Side-chain swaps in an antibody Fv against a bacterial EVE domain-containing protein

The target is a bacterial EVE domain-containing protein: MKPIRVFLLKGKESMIDHVKSIQTLGCAYWKKSRNKKLEVGDICYLYLIGKGHYQVRYRLEVVDTSCVREDSSCWITPFQADENCYKLIPTFTMYEGKELSLDTLEEIGINRHTQFKELNEFQEDFLNKYFE

The starting Fv, numbered sequentially along each chain, is: VH: DVQLVESGGGLVQPGGSRKLSCAASGFTFSKYAMHWVRQAPEMGLEWVAYISDDGLRRYYGDTVKGRFTISRDNPKNTLFLQMTSLRSEDTAMYYCAREASEKFFEDPFFQYWGQGTSVTVSS VL: NIMLTQSPSSLAVSAGERVTMSCKSTQSFLIRILNQNPLAWYQQKPGQSPKLLIYWGSNRASGVPDRFTGSGSGTDFTLTINSVQPEDLAVYYCHQALDGNTFGGGTKLEIK

This is the structural model for those sequences.
Amino acid sequence: MKPIRVFLLKGKESMIDHVKSIQTLGCAYWKKSRNKKLEVGDICYLYLIGKGHYQVRYRLEVVDTSCVREDSSCWITPFQADENCYKLIPTFTMYEGKELSLDTLEEIGINRHTQFKELNEFQEDFLNKYFE
Amino acid sequence: DVQLVESGGGLVQPGGSRKLSCAASGFTFSKYAMHWVRQAPEMGLEWVAYISDDGLRRYYGDTVKGRFTISRDNPKNTLFLQMTSLRSEDTAMYYCAREASEKFFEDPFFQYWGQGTSVTVSS
Amino acid sequence: NIMLTQSPSSLAVSAGERVTMSCKSTQSFLIRILNQNPLAWYQQKPGQSPKLLIYWGSNRASGVPDRFTGSGSGTDFTLTINSVQPEDLAVYYCHQALDGNTFGGGTKLEIK
């Protein structure tokens, strides 16, 4: 079985209502970028910026690396169609607590400016405790 | 009683390959994360690699990343370290080590250690 | 890039004396919501594998004598042996488990 990689991913709620996408569509869509190279089976902990969050809220799994994004109803800014997106599904319900702030992430070694980062074993185990 | 027994060491040429094994007994192997730690002659300890209980999470030290592969066979209670592109600085005693706790993340510290197996990389 | 610096590199004491040794890191380990530091101490006697002594900064592992005490927080940690015994001849290593599992360089304890 292929080893699983685990990442921190940040999302701005001011651009796309990611919570609405996950709750109503069962998934989130993510644009590809040069430094964001995901594979099917990768795990992403989603830190949400804005709308009273400022927390890691979801543990997501990448299930498709070449899909058409279908979340136009969830965009707050003008929708940008994309036929080659990542599709991610939640592996557990939303974390609704206050313990997974940037302060906590920094204490476990995740730089506050990081938008995307592969996690080490301690960071992954720490976050996973909140999504059991 | 918890027991970890490493094997597969020996003399190997630079650029060569070698696969180390660690036989585990006295505990439910499939419930514990495992590590490899090495010690060069008359030197300190260096962490080499980690593998989760189910084998799906794997992490490596910077000095071995891309050259070494950790794996496990849970039905056979065996941990492995596949080493490739070996260098003289890989010469060391190699220990397998078990984390202290069965549960996910409770104690990321090395409670049980094997006796080690020696790898010498020499022309 | 967490570095651990142990001091002294070696020392020799008489049996019965109190010994302290230091482990300092380039980065704080305190995780406030756990009130814990992911730092451990190991003992390695001549010709033997390492043995866990102290975990989470100050907890003694099972079977470790009361004379061994871990203390400190953040960046500065200390291992203390209140009354050294002949069998305590060893190298002592600190270990951080926060990022990449780094060991200190060790403190060698000799008994006069």

Nothing here has been measured: all structures and outcomes are computed predictions.

The first candidate swaps VL leucine 34 to phenylalanine. In the starting design, which is the initial incumbent, this CDR-L1 leucine rests against target Phe126. Carrying the swap, the binder is predicted to interact with the target far more weakly. No reliable bound arrangement emerges, so the new contacts are unknown, but the ring may be too bulky for the space beside target Phe126.

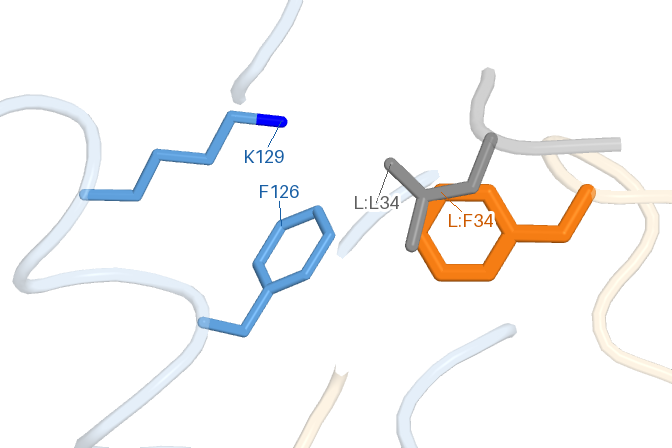
VL leucine 34 to phenylalanine, with the old side chain in gray, the new one in orange and target Phe126 and Lys129 in blue. In every panel, a dashed line is a polar contact in that particular model; the text goes by what most predictions agree on, which may be fewer bonds.

The next candidate swaps VH phenylalanine 104 to proline and VL arginine 32 to serine. The phenylalanine, in CDR-H3, touches target Glu132. The arginine, in CDR-L1, lies against target Glu107, making a salt bridge and a backbone hydrogen bond to it. With these swaps on the binder, predicted affinity increases, and this candidate becomes the incumbent. VH Pro104 has no steady partner, while VL Ser32 keeps the backbone bond and trades the salt bridge for a hydrogen bond. VH Arg57 also loses contact with target Arg5. Proline may favor a useful loop shape, or serine may suit the glutamate better, but neither swap can be credited separately.

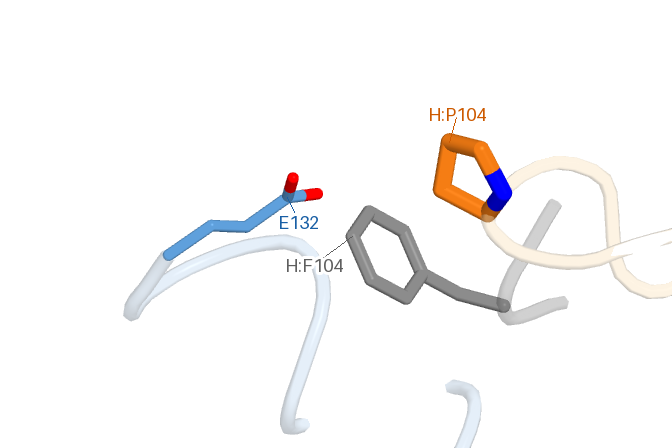
VH phenylalanine 104 to proline, shown with target Glu132.

VH tyrosine 59 to tryptophan comes with VL leucine 30 to asparagine. The CDR-H2 tyrosine lies along target Leu119, Asn120 and Glu121 and hydrogen-bonds to the backbone of the first, whereas the CDR-L1 leucine only grazes target Glu107. After these swaps, the binder is expected to bind far more loosely than the incumbent. The complex cannot be placed with confidence. Losing the tyrosine hydroxyl and enlarging the ring could explain this, although the asparagine might also unsettle its loop.

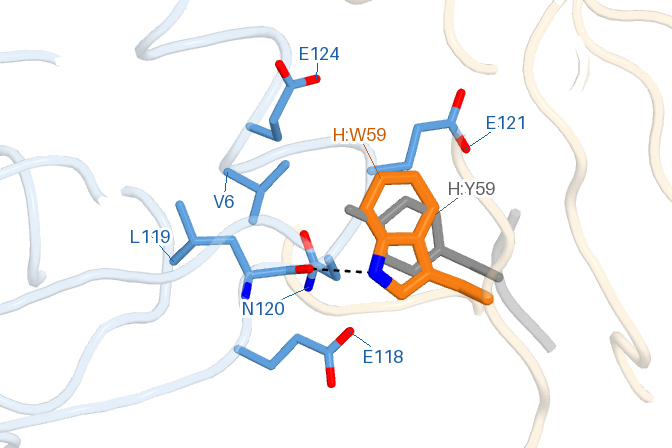
VH tyrosine 59 to tryptophan, among target Val6, Leu119, Asn120, Glu121 and Glu124.

VH alanine 100 to glycine changes a CDR-H3 residue that makes no lasting contact with the target. For this variant, computed binding is stronger than the incumbent's, and the swap is carried forward. The glycine does not touch the target steadily either, but VH Phe105 now reaches target Lys129 and VH Pro108 leaves target Phe122. The benefit is probably indirect: glycine allows backbone angles that alanine disfavors, which may let the loop settle differently.

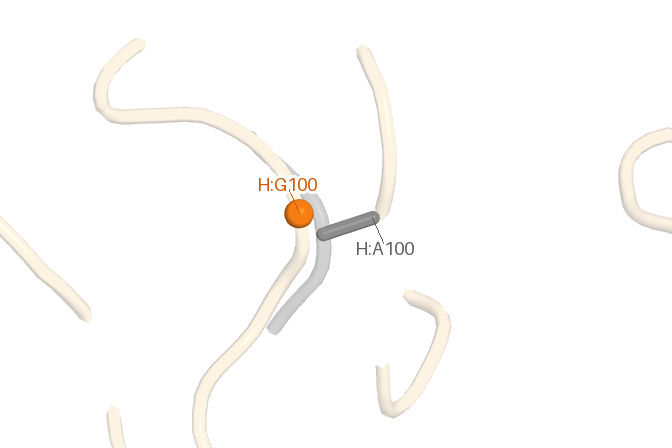
VH alanine 100 to glycine, with no target residue near enough to draw.

Another candidate combines VH lysine 103 to arginine with VL proline 38 to valine. The CDR-H3 lysine has no regular target partner, and the CDR-L1 proline sits against target Phe122. Carrying both swaps, the binder forms a much weaker predicted interaction than the incumbent. The arginine stays unengaged and the valine still meets target Phe122, but VL Trp56 loses that ring. VH Tyr59 loses a hydrogen bond to target Glu124, VH Pro104 leaves target Asp125, and VH Glu99 approaches target Glu121. This suggests a shifted fit that brings negative charges together, though the pair does not show which swap causes it.

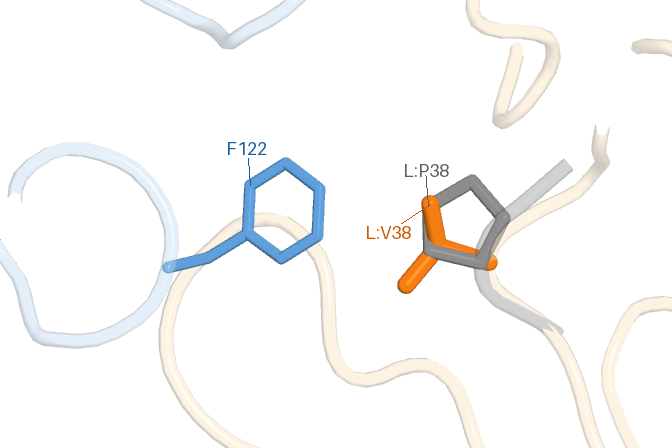
VL proline 38 to valine, beside target Phe122.

VH lysine 103 to arginine is next paired with VH phenylalanine 105 to threonine. Unlike the lysine, this CDR-H3 phenylalanine is closely engaged, lying across Phe122, Asp125, Phe126 and Lys129 on a target helix. With this pair in place, modelled affinity falls far below the incumbent's. Yet the arginine forms salt bridges with target Asp125 and Glu132, and the threonine keeps the ring's neighbors while hydrogen-bonding to target Asp125 and Lys129. Meanwhile VL Ile33 loses target Phe126 and VL Pro38 loses target Phe122. The new polar bonds, which must compete with water, probably cannot repay the lost nonpolar packing.

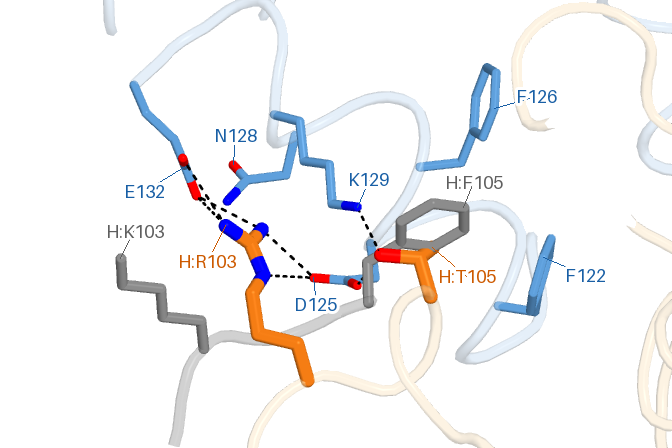
VH phenylalanine 105 to threonine and VH lysine 103 to arginine, with target Phe122, Asp125, Phe126, Lys129 and Glu132.

VH arginine 58 to glutamine then accompanies VH phenylalanine 105 to threonine. The CDR-H2 arginine touches target Pro3, and the phenylalanine covers the target helix from Phe122 to Lys129. After these swaps, the binder is predicted to hold far more loosely than the incumbent. Glutamine preserves the contact with target Pro3. Threonine makes the same hydrogen bonds as before, and the same VL contacts disappear, so suspicion falls on the shared swap.

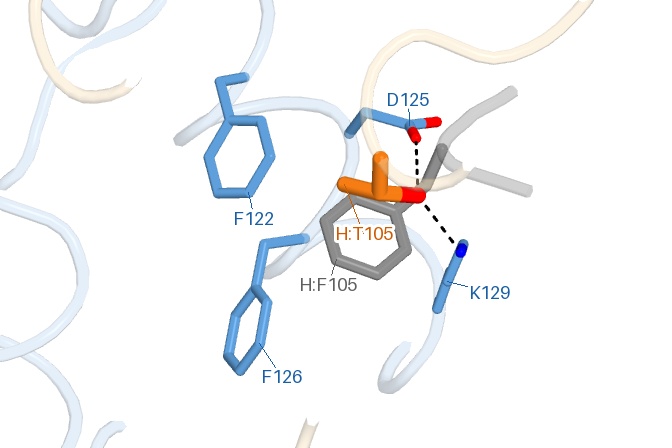
VH phenylalanine 105 to threonine, against target Phe122, Asp125, Phe126 and Lys129.

VL leucine 98 to phenylalanine alters a CDR-L3 residue that contacts target Ile108 and Phe122 and bonds through its backbone to target Asn120. This variant's binding is computed to be weaker than the incumbent's. The ring keeps the nonpolar partners and adds target Glu107 and Gly109, but the backbone bond is gone. VL Asn101 also loses its hydrogen bond to target Glu121, and VL Trp56 leaves target Phe122. The larger side chain seems to gain reach by displacing its surroundings.

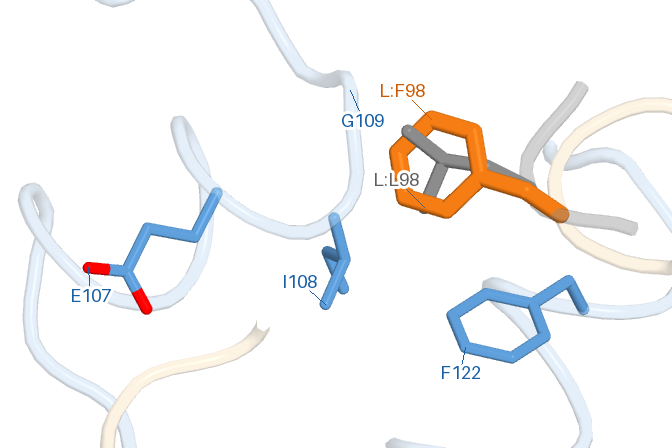
VL leucine 98 to phenylalanine, with target Glu107, Ile108, Gly109 and Phe122.

The following candidate joins VH phenylalanine 105 to threonine with VL isoleucine 33 to leucine. Both old residues touch target Phe126, and the CDR-L1 isoleucine also meets target Glu99. Carrying these swaps, the binder is expected to interact far more weakly than the incumbent. The leucine retains its partners and adds target Thr104, while the threonine repeats its polar bonds. VL Pro38 again loses target Phe122, and VH Glu99 nears target Glu121. The leucine apparently cannot make up for the missing ring.

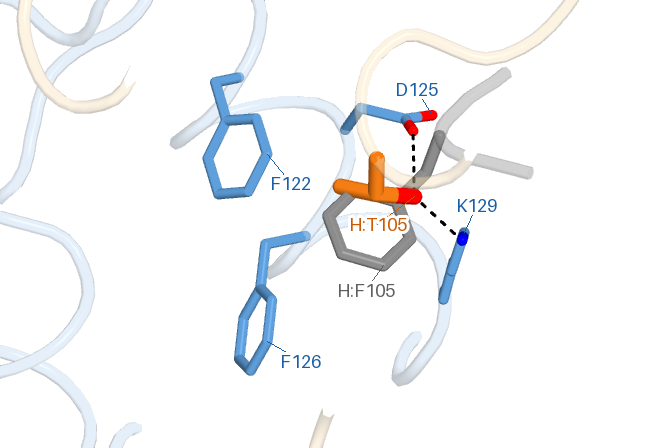
VH phenylalanine 105 to threonine, alongside target Phe122, Asp125, Phe126 and Lys129.

VH lysine 103 to arginine is now combined with VL isoleucine 33 to leucine. Of the old residues, only the isoleucine has steady partners, target Glu99 and Phe126. With this combination on the binder, predicted affinity drops steeply relative to the incumbent. The arginine finds no partner, the leucine keeps only target Glu99, and VH Phe105 loses target Lys129. Poorer coverage of the helix around target Phe126 is a plausible cause, with either swap possibly contributing.

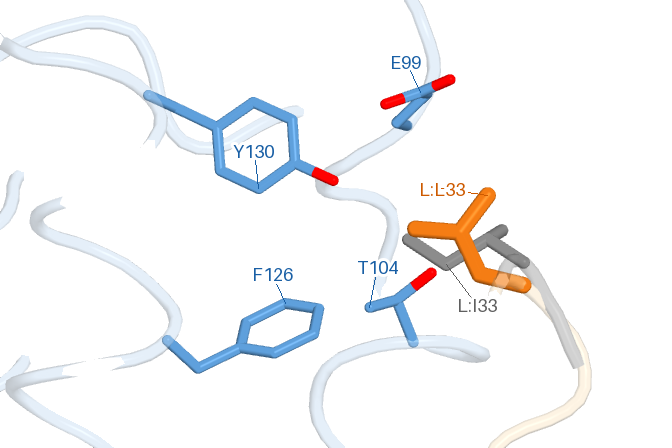
VL isoleucine 33 to leucine, among target Glu99, Thr104, Phe126 and Tyr130.

In CDR-H2, a candidate swaps VH leucine 56 to phenylalanine and VH arginine 57 to lysine. The leucine touches target Met1 and Ile4 and pairs backbone to backbone with the latter, while the arginine forms salt bridges with target Glu124 and Asp125. After the swaps, the binder is predicted to bind more loosely than the incumbent. Phenylalanine reproduces the leucine's contacts, but lysine bridges only to target Glu124, and VH Tyr59 loses its hydrogen bonds to target Leu119 and Glu124. Arginine's broad charged group may span the adjacent acids better, although an effect of the new ring cannot be excluded.

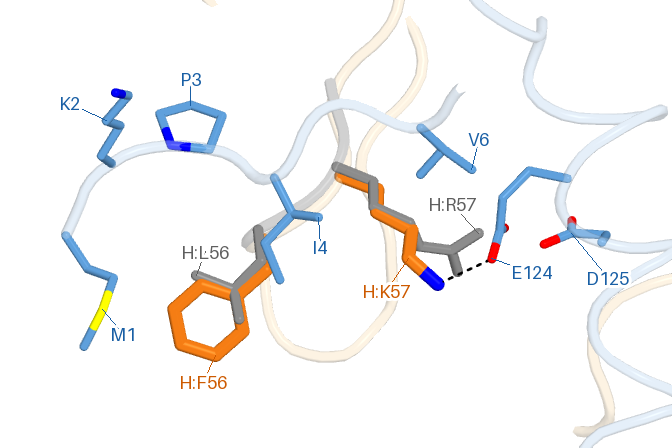
VH leucine 56 to phenylalanine and VH arginine 57 to lysine, with target Met1, Ile4, Glu124 and Asp125.

VH phenylalanine 105 to alanine removes the ring that lies over target Phe122, Asp125, Phe126 and Lys129. For this variant, modelled binding is weaker than the incumbent's, though by less than in the threonine combinations. Alanine makes no stable contact. Instead, VH Lys103 forms a salt bridge with target Asp125, and VH Glu106 settles against target Phe122 and Asp125. The loop appears to rearrange so that its other residues partly compensate.

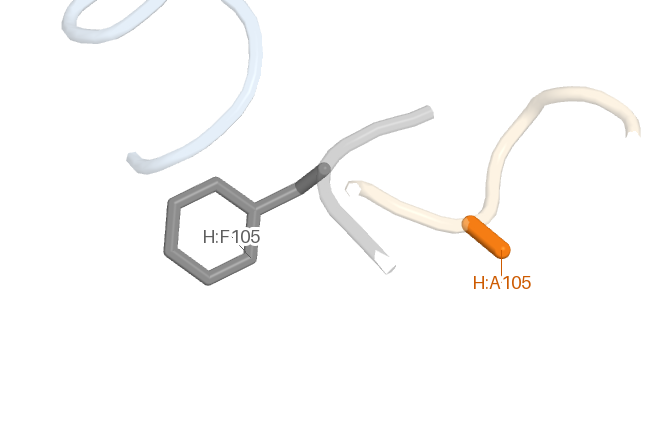
VH phenylalanine 105 to alanine, with the old binder laid onto the new pose and no target residue near enough to draw.

VL proline 38 to valine is tried by itself, replacing the proline that rests on target Phe122. Carrying just this swap, the binder has a far weaker predicted interaction than the incumbent. Valine maintains the contact, but VL Trp56 loses target Phe122, VL Leu98 loses its backbone bond to target Asn120, and VH Glu99 approaches target Glu121. The penalty therefore does not require the arginine at VH 103. Proline's constrained backbone probably helps position the surrounding VL loops.

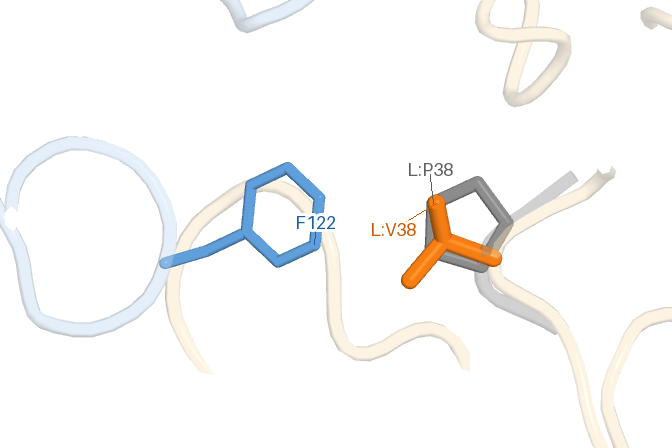
VL proline 38 to valine, shown with target Phe122.

VH phenylalanine 105 to threonine is also tried alone, at the position covering the target helix from Phe122 to Lys129. With this swap on the binder, computed affinity is far below the incumbent's. The hydrogen bonds to target Asp125 and Lys129 return, VL Ile33 and Pro38 lose their target phenylalanines, and VH Glu99 again sits near target Glu121. Threonine alone is thus enough for a large predicted loss. Since the smaller alanine costs less, size cannot be the whole reason. Threonine's bonds may hold the loop in a position that spoils neighboring contacts.

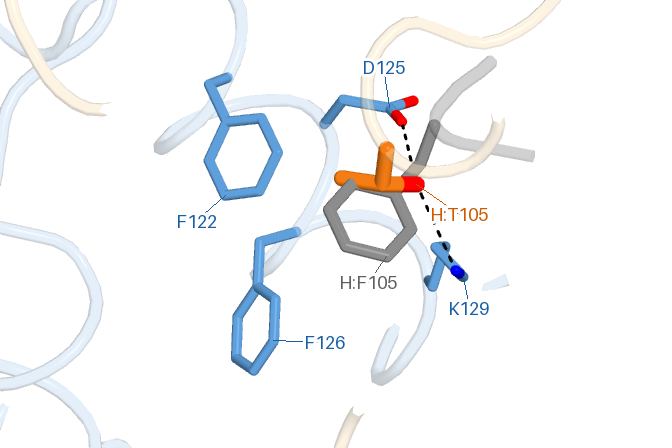
VH phenylalanine 105 to threonine, with target Phe122, Asp125, Phe126 and Lys129.

VL isoleucine 33 to leucine, on its own, moves the branch point of the side chain touching target Glu99 and Phe126. After this swap, the binder is expected to bind more loosely than the incumbent. Leucine keeps target Glu99 but loses Phe126, suggesting that isoleucine's shape fits better here, at least with VH Phe105 present. The predicted loss is larger when VH Arg103 accompanies it, so that arginine probably adds a cost in that pairing.

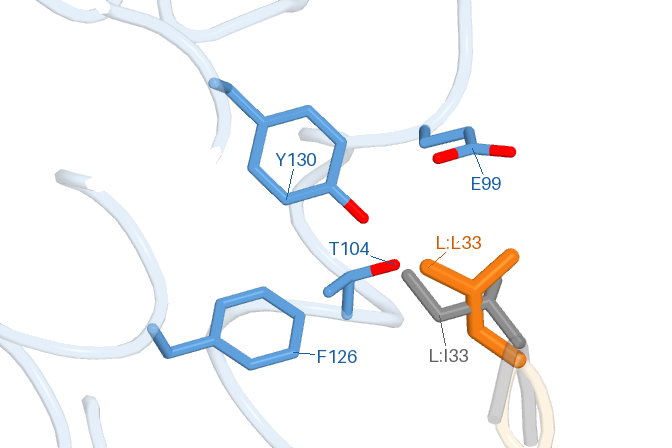
VL isoleucine 33 to leucine, with target Glu99, Thr104, Phe126 and Tyr130.

The best design overall carries VH phenylalanine 104 to proline, VL arginine 32 to serine and VH alanine 100 to glycine. Its interface is modelled with confidence, and it is predicted to bind far better than the starting Fv.

Its sequence is: VH: DVQLVESGGGLVQPGGSRKLSCAASGFTFSKYAMHWVRQAPEMGLEWVAYISDDGLRRYYGDTVKGRFTISRDNPKNTLFLQMTSLRSEDTAMYYCAREGSEKPFEDPFFQYWGQGTSVTVSS VL: NIMLTQSPSSLAVSAGERVTMSCKSTQSFLISILNQNPLAWYQQKPGQSPKLLIYWGSNRASGVPDRFTGSGSGTDFTLTINSVQPEDLAVYYCHQALDGNTFGGGTKLEIK

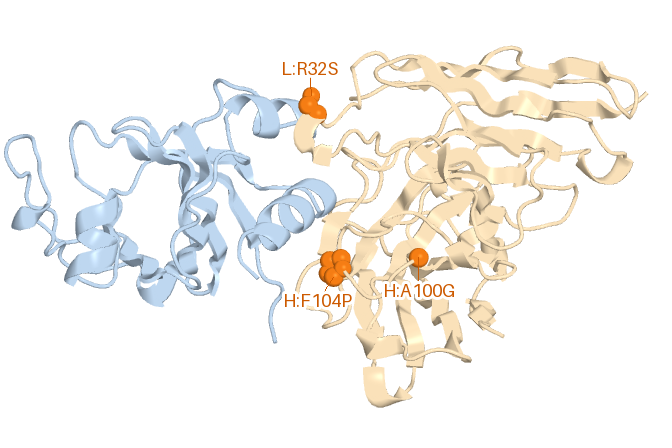
The whole final complex, with the target in pale blue, the binder in pale orange and the side chains that differ from the start as orange spheres.

The predictions favor a binder that covers target Phe122, Phe126 and Ile108 with closely fitting nonpolar side chains. That means phenylalanine at VH 105, together with VL Ile31, Ile33, Leu34, Pro38, Trp56 and Leu98. Around this patch they favor polar partners: VH Arg57 for target Glu124 and Asp125, VH Tyr59 for target Glu124 and the Leu119 backbone, VL Ser32 for target Glu107, and VL Asp99 and Asn101 for target Asn120 and Glu121. VH Leu56 adds backbone pairing with target Ile4. In CDR-H3 they favor glycine at VH 100, while VH Pro104 and VL Ser32 are supported only as a pair.

They disfavor enlarging VL Leu34 or Leu98 to phenylalanine, replacing VL Pro38 with valine or VL Ile33 with leucine, and giving up the VH Phe105 ring, especially for threonine. Bringing VH Glu99 close to target Glu121 is a recurring warning sign. In these candidates, extra hydrogen bonds and salt bridges do not make up for disturbed packing around the target's phenylalanines.